Single edits to a minibinder against a DUF6314 domain-containing protein

The target was a DUF6314 domain-containing protein from Alphaproteobacteria.

Target sequence: MHTTKIFDLLKGNWYFTRTIKGKPWSGRVIGEASFTAGNTGKNLSLLYRENGELITDNLTLQVYKEYIYIYKDSKIEIYFYHNGKQGDLFHIIKFEDTKESTYPWQAKASHLCGSDNYDTKYIFHNNKEKFEIKHTVKGVRKDYISNTVFKRSV

Starting binder sequence: MSKFKKKLTKEQRQALDIAFAFGDIGVDLDGKRFNLSPFSDKQLIKLFKKAGVKVDSPSEIDDLLKDEEPFAKFLSVIFENAGVDDLDIYDI

Predicted complex (target, then binder):
């Protein structure tokens, strides 16, 4: 299963660079992320944690983000993670598992949170050391496209 | 009880504006952690009500987010409650 292989590939530590092109703000985030084994459910889970520095023309901020990824029914369910607790469902993704599938392996998902719409692609290449996540986000005070490139830490 | 809640400094407001605009991130600001991950309609209504802003229906949320005064009050509530486990926006 492509989805099982991807879930196993995510484990470990990653450097990342995120570009954000938006209105009225653009910026970059440079940082580190980890997927570590979660341990409170009957399903396999990975706790995603990132820490980085957001750089814009006006300021620099220390930023963070957390999700929990749960492998269930041959899919990956991604939930927000707040104060050590699993929050609302963000995305459910699955990668096609056919002999004719070629790289990149992609999964697309959409999420409507309040009036904000998150259209996302998860992209895996024929390189276990790299993957990408692309967001297109539209909302009342949110209008941006982001691209995050993850490279495995050495 | 005191009604002299401190307003956000210009620097704090700018940081929160930018953090909110970039969606699914949290920020560390002034020794506090701010979770600005996307909020549901239910969470947004709760935050606006804590800010003293009248909310009669979910259809009002977009206009409230666009309006400078309600949005400033909303951000002040987030700042006042940042990094504390007792911020109850995730309870039903």
């Amino acid at each position: 299963m492509h989805t099982t292989k991807i879930f196993d590939l995510l484990k470990g530590n990653w450097y990342f660079t995120r570009t954000i092109k938006g209105k009225p703000w653009s910026g970059r985030v440079i940082g580190e992320a980890s997927f570590t084994a979660g341990n409170t459910g009957k399903n396999l889970s990975l706790l995603y944690r990132e820490n980085g520095e957001l750089i814009t023309d006006n300021l620099t901020l220390q930023v963070y983000k957390e999700y929990i990824y749960i492998y269930k029914d041959s899919k990956i369910e991604i939930y927000f993670y707040h104060n050590g607790k699993q929050g609302d469902l963000f995305h459910i993704i699955k990668f096609e598992d056919t002999k004719e599938s070629t790289y990149p392996w992609q999964a697309k998902a959409s999420h409507l949170c309040g009036s904000d719409n998150y259209d996302t692609k998860y992209i895996f290449h024929n390189n276990k050391e790299k993957f990408e996540i692309k967001h297109t986000v539209k909302g009342v005070r949110k209008d941006y496209i982001s691209n995050t490139v993850f490279k495995r830490s050495v | 009880m005191s009604k002299f809640k401190k307003k956000l400094t210009k620097e704090q407001r700018q940081a929160l504006d930018i953090a909110f605009a970039f969606g699914d991130i949290g920020v560390d600001l002034d020794g506090k952690r701010f979770n600005l991950s996307p909020f549901s309609d239910k969470q947004l209504i709760k935050l606006f009500k804590k800010a003293g802003v009248k909310v009669d229906s979910p259809s009002e949320i977009d206009d409230l987010l666009k309006d400078e005064e309600p949005f400033a009050k909303f951000l002040s509530v987030i700042f006042e409650n940042a990094g504390v486990d007792d911020l109850d926006i995730y309870d039903i």

All structures and binding effects described here, however plausible, were computed rather than measured.

The first variant had tyrosine in place of Phe71, a residue in the binder's fourth helix that rested against target Arg141. The edit was predicted to weaken binding, and the starting design remained the incumbent. The new ring still met Arg141, while binder Phe20 gained target Lys142 and binder Phe22 exchanged target Ser26 for packing against Tyr144. The added hydroxyl may have disturbed the seating of these other aromatic residues.

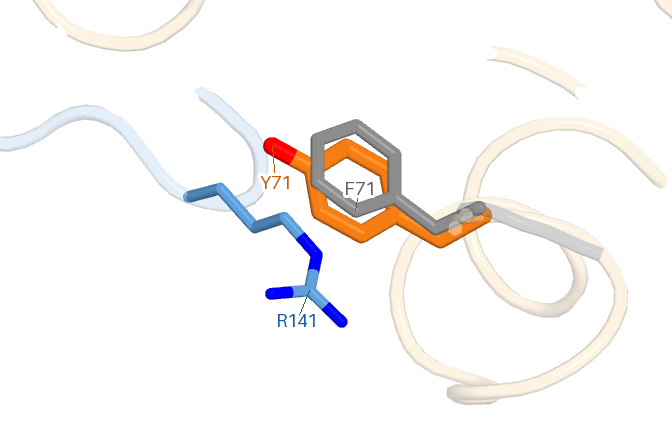
Tyrosine (orange) in place of binder Phe71 (gray), with target Arg141 in blue. Each close-up shows one of several predicted models, with close polar atoms joined by dashes; the text goes by what most predictions agree on, which may be fewer bonds.

Isoleucine was tried in place of Ala21, which lay in the binder's first helix against target Trp25. Predicted binding weakened. The isoleucine touched target Pro24 instead of Trp25, and neighbouring binder Phe22 lost target Ser26 and Leu54, suggesting that the branched side chain was too bulky for the space alanine occupied.

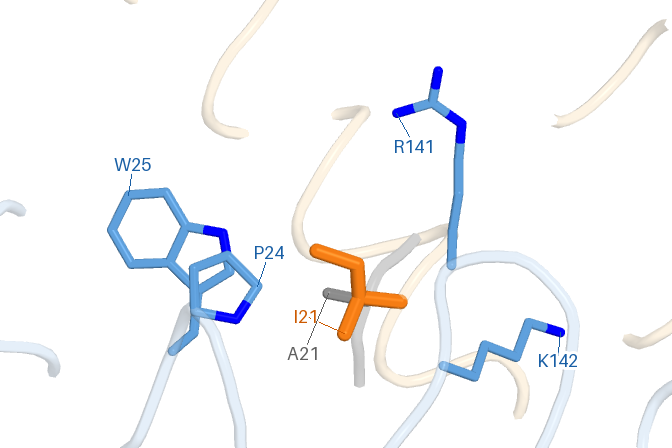
Isoleucine in place of binder Ala21, with target Pro24, Trp25, Arg141 and Lys142.

Another variant carried leucine in place of Ile18, a first-helix residue in contact with target Trp25 and Leu59. This was predicted to weaken binding. Leucine kept both partners and also reached target Thr56, so the contacts did not explain the loss.

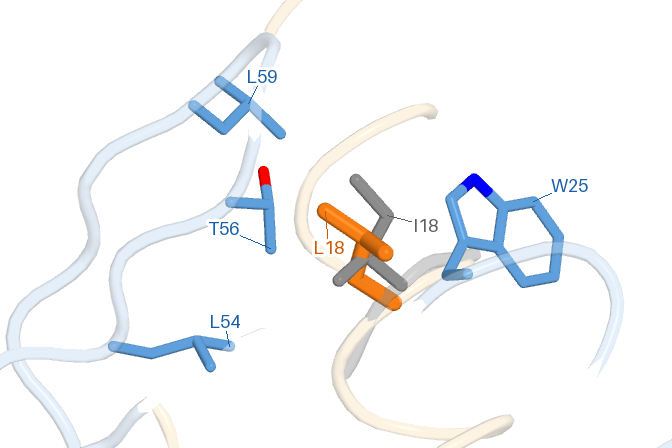
Leucine in place of binder Ile18, with target Trp25, Leu54, Thr56 and Leu59.

In the binder's second strand, tyrosine was put in place of Asn35, which both touched and hydrogen-bonded to target His82. The edit was predicted to strengthen binding, and this variant became the incumbent. Tyrosine gave up the hydrogen bond but stayed against His82. Elsewhere, binder Asp24 gained packing and a backbone hydrogen bond with target Tyr118, and binder Phe20 reached target Lys142. A broad aromatic ring probably complemented the histidine better than a small amide did.

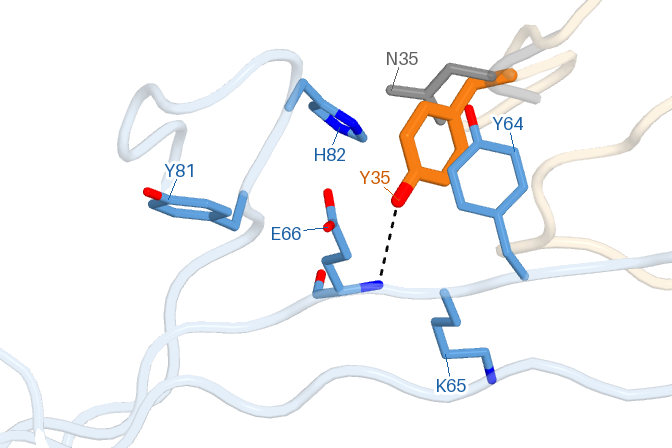
Tyrosine in place of binder Asn35, with target Tyr64, Lys65, Glu66, Tyr81 and His82.

With Tyr35 carried forward, tyrosine was again tested in place of Phe71, the binder ring beside target Arg141. The model predicted that it would greatly weaken binding. Tyr71 held that contact, but binder Phe20, Ala21 and Phe22 lost their packing against target Arg141, Trp25 and Ser26, respectively. The hydroxyl seemed to unsettle the end of the first helix, and new backbone hydrogen bonds to target Lys142 and Tyr144 apparently did not compensate.

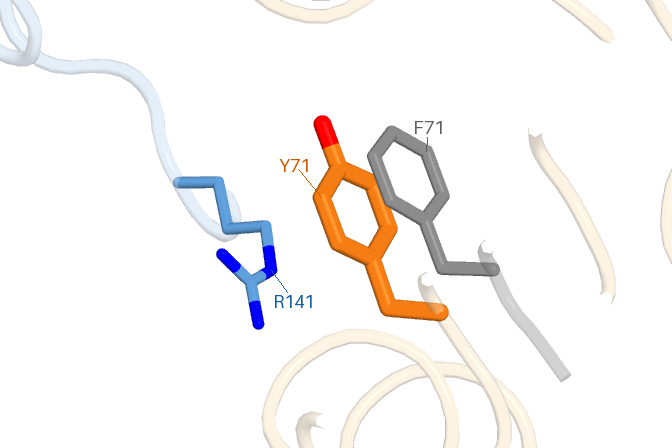
Tyrosine in place of binder Phe71, with target Arg141.

Glutamate was introduced in place of Gln14, a first-helix residue that leaned on target Leu59. Predicted binding was essentially unchanged, and the edit was not kept. The glutamate left Leu59 and formed a hydrogen bond with target Asn58, perhaps an even trade of one modest interaction for another.

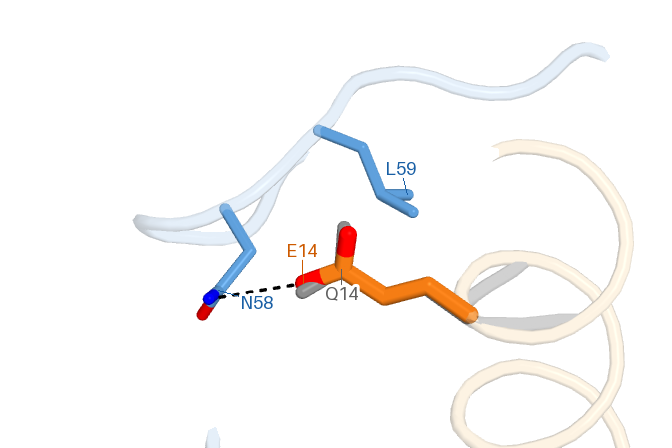
Glutamate in place of binder Gln14, with target Asn58 and Leu59.

The next variant had phenylalanine in place of Arg33, which extended from the binder's second strand to lie against target Tyr64 and hydrogen-bond to target Asn51. It was predicted to weaken binding sharply. The ring preserved the Tyr64 contact but could not supply the hydrogen bond. Binder Asp24 also lost target Tyr118, and binder Asp28 lost its packing with target Gln62. The site thus appeared to need arginine's polar tip as well as its packing surface.

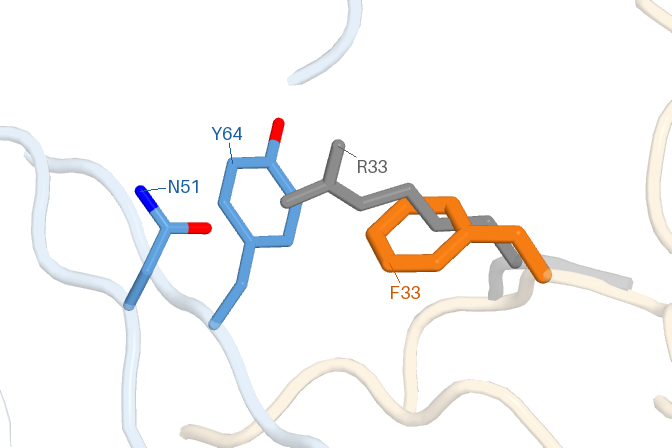
Phenylalanine in place of binder Arg33, with target Asn51 and Tyr64.

Phenylalanine was also tried in place of Ala15, where the binder's first helix met target Leu61. Computed binding weakened relative to the incumbent. The ring touched both Leu59 and Leu61 of the target, a reasonable hydrophobic match, but may have been too large for the gap between them and the helix.

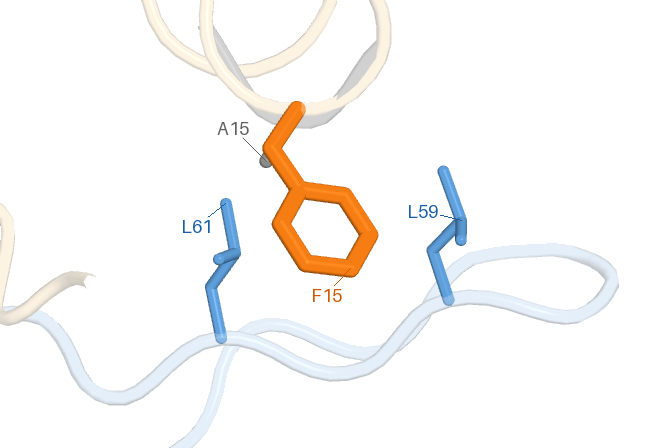
Phenylalanine in place of binder Ala15, with target Leu59 and Leu61.

In the binder's second helix, methionine was put in place of Ile45, which had no persistent contact with the target. The edit was predicted to weaken binding. Methionine made no lasting contact either, so any effect was presumably indirect, possibly through the binder's own packing.

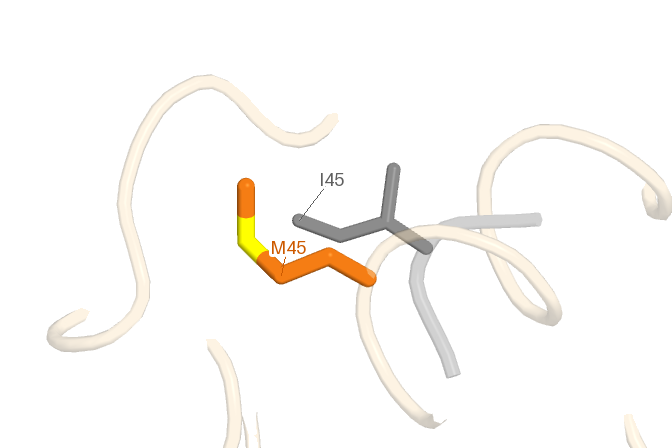
Methionine in place of binder Ile45, with no target residue near enough to be drawn.

Asparagine in place of Gln14 shortened the binder side chain that lay against target Leu59. This was predicted to leave binding about the same, and the incumbent stood. Asparagine only grazed target Asn58 and Leu59. Together with the glutamate variant, this suggested that the position contributed little.

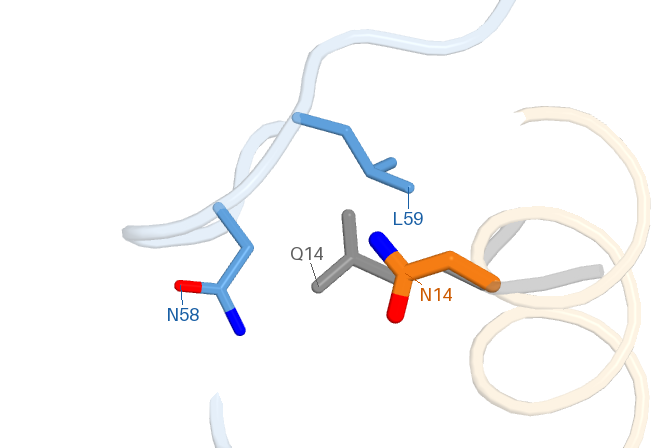
Asparagine in place of binder Gln14, with target Asn58 and Leu59.

Asparagine was then tested in place of Tyr90, a fifth-helix residue that had touched target His82 in the starting design but only brushed target Asn83 in the incumbent. A large weakening of binding was predicted. The asparagine found no stable partner, while binder Ala21 lost target Trp25 and binder Asp24 lost target Tyr118. Tyrosine's faint direct contact did not account for so large an effect, and its ring may instead have supported the binder's shape.

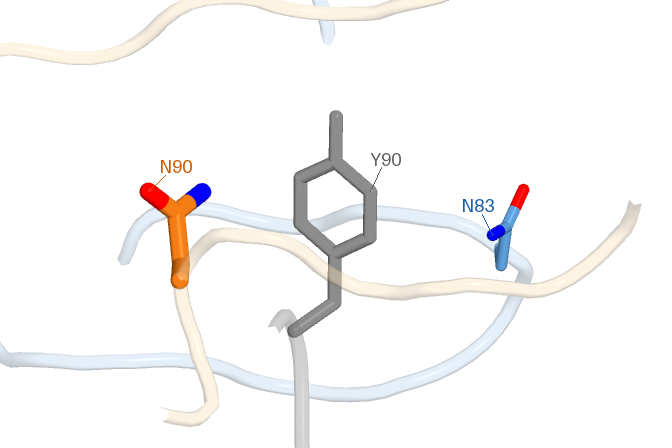
Asparagine in place of binder Tyr90, with target Asn83.

A further variant had phenylalanine in place of Glu68, which formed a salt bridge from the binder's fourth helix to target Arg141. Binding was predicted to weaken greatly. The ring made no sustained contact, and the binder shifted on the target, with binder Ile18 moving from target Leu59 to Leu54 and binder Phe20 leaving Arg141. The charge pair had probably helped to fix the binder's orientation.

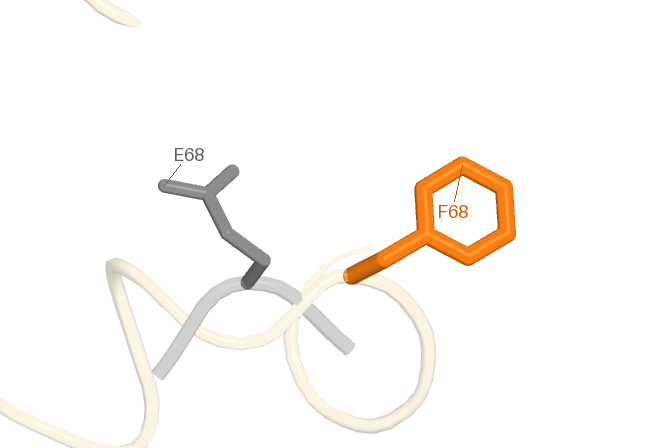
Phenylalanine in place of binder Glu68, with the old binder overlaid on the new pose and no target residue near enough to be drawn.

Glutamine was put in place of Ser37, a second-strand residue in marginal contact with target Lys142. According to the prediction, this weakened binding. The glutamine merely skimmed target Phe80, while binder Asp24 lost target Tyr118 and binder Asp28 lost its packing with target Gln62. The longer side chain may have disturbed the fit without gaining a firm contact of its own.

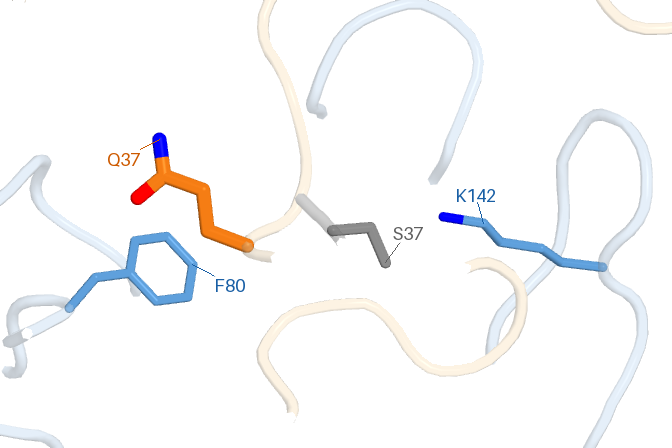
Glutamine in place of binder Ser37, with target Phe80 and Lys142.

Leucine was examined in place of Ala21, the small binder residue facing target Trp25. It was predicted to weaken binding. Leucine retained Trp25 and added target Lys23, but binder Asp24 parted from target Tyr118. As with isoleucine, extra bulk here seemed to be accommodated at the expense of nearby contacts.

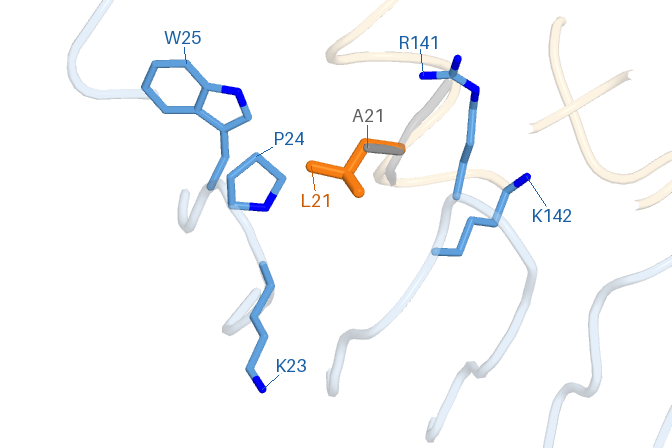
Leucine in place of binder Ala21, with target Lys23, Pro24, Trp25, Arg141 and Lys142.

In the first helix, tyrosine was put in place of Phe20, whose ring lay against target Arg141 and Lys142. The variant was predicted to strengthen binding and became the incumbent, now carrying both Tyr20 and Tyr35. Tyrosine kept both packing partners and added a hydrogen bond to Lys142. Binder Gly23 gained a backbone hydrogen bond to target Tyr144, although binder Asp24 lost its packing with target Lys65. The likely advantage was that this hydroxyl, unlike the one tried at binder position 71, found a polar partner while the ring stayed in place.

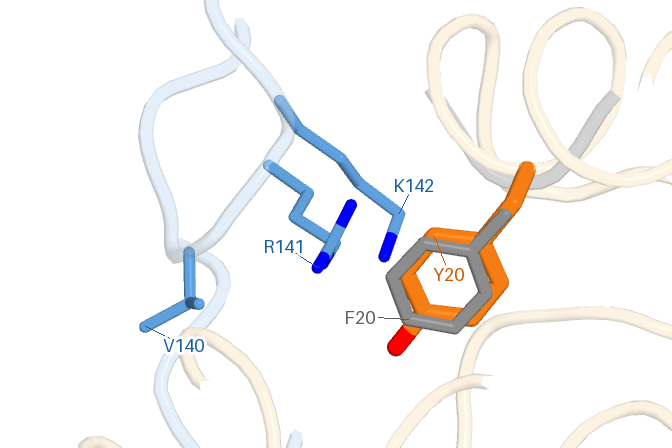
Tyrosine in place of binder Phe20, with target Val140, Arg141 and Lys142.

On this incumbent, isoleucine was retested in place of Ala21, which still touched target Trp25. Modelled binding weakened. The isoleucine now contacted both Pro24 and Trp25 of the target, but binder Gly23 lost its hydrogen bond to target Tyr144 and binder Asp24 lost its packing with target Tyr67. A larger side chain again appeared to displace the residues that followed it.

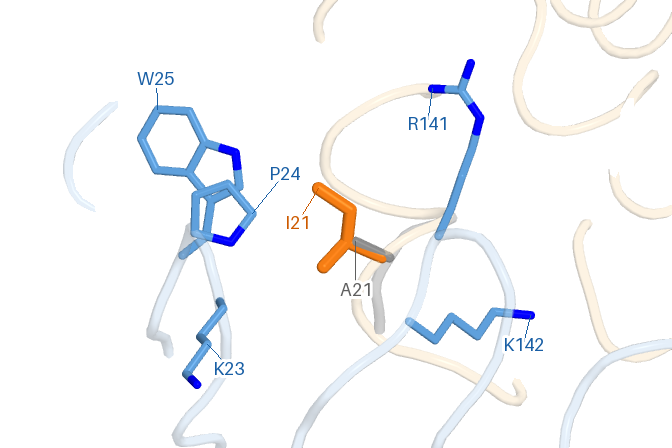
Isoleucine in place of binder Ala21, with target Lys23, Pro24, Trp25, Arg141 and Lys142.

Valine was introduced in place of Leu65, a third-helix residue that sat against target Val140 and made a backbone hydrogen bond to target Arg141. The edit was predicted to weaken binding. Valine preserved both interactions and also pressed against Arg141, but the backbone hydrogen bonds from binder Gly23 to target Tyr144 and from binder Asp24 to target Tyr118 disappeared. Being shorter and less suited to helices than leucine, valine may have changed how the binder settled against this target loop.

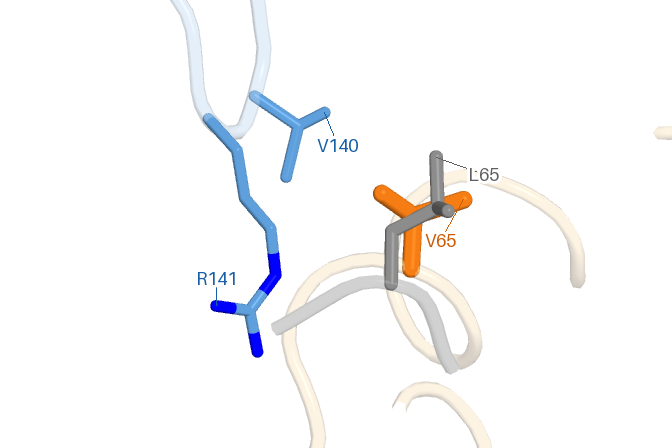
Valine in place of binder Leu65, with target Val140 and Arg141.

Histidine was tried in place of Gly26, where the binder's first strand paired backbone to backbone with target Tyr64. Predicted binding weakened, and the incumbent was retained. The backbone hydrogen bond survived and the new ring touched target Tyr64 and Lys65, but binder Asp24 lost target Tyr118 and binder Val27 lost target Leu61. The ring may have crowded the paired strands and loosened contacts on either side.

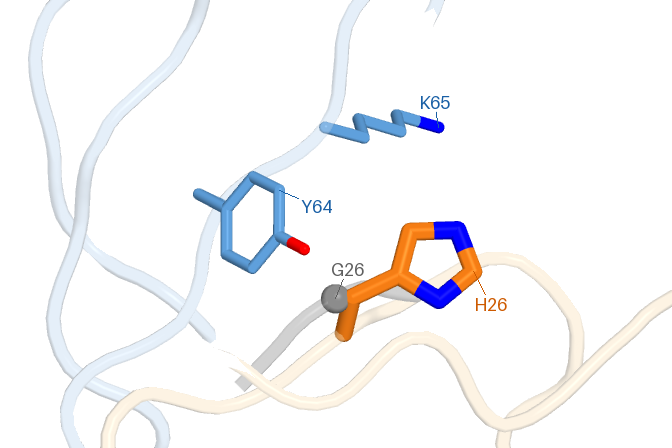
Histidine in place of binder Gly26, with target Tyr64 and Lys65.

The best design overall had tyrosine in place of both Phe20 and Asn35. Together these edits were predicted to strengthen binding greatly over the starting design, and the interface was modelled with confidence.

Final binder sequence: MSKFKKKLTKEQRQALDIAYAFGDIGVDLDGKRFYLSPFSDKQLIKLFKKAGVKVDSPSEIDDLLKDEEPFAKFLSVIFENAGVDDLDIYDI

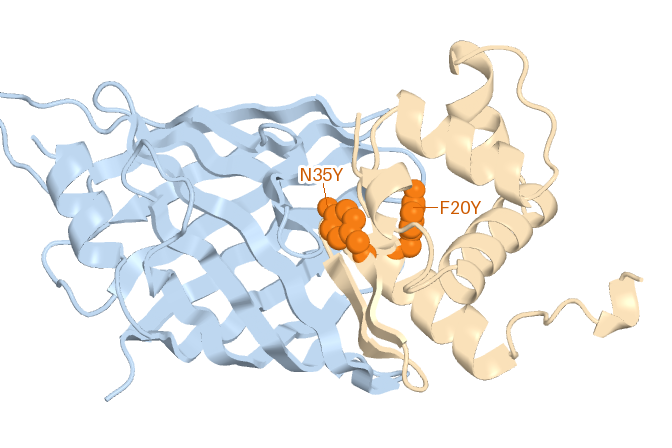
The whole final complex, with the target in pale blue, the binder in pale orange and the edited side chains, Tyr20 and Tyr35, as orange spheres.

The predictions favored a binder that paired a strand with target Gln62 and Tyr64, through the backbones of binder Asp28 and Gly26. On the binder's second strand, they favored tyrosine at position 35 against target His82, arginine at 33 reaching target Asn51, and a small serine at 37. Around target Val140, Arg141 and Lys142, the preferred binder residues were a hydrogen-bonding tyrosine at 20, leucine at 65, a salt-bridging glutamate at 68 and phenylalanine at 71. The hydrophobic patch around target Trp25 was covered by binder Ile18, Ala21 and Phe22, while binder Asp24 engaged target Lys65, Tyr67 and Tyr118. Phe22 and Asp24 were never edited, so their importance was inferred from contacts alone.

The predictions most strongly disfavored replacing the charged binder residues Arg33 or Glu68 with phenylalanine, shrinking Tyr90 to asparagine, or adding a hydroxyl to Phe71 once Tyr35 was present. They also disfavored extra bulk at binder positions 15, 21, 26 and 37, and even conservative hydrophobic exchanges at 18, 45 and 65, whereas position 14 tolerated both polar replacements. On this target they favored tyrosines at 20 and 35 that built on existing contacts, with the small residues of the interface left small.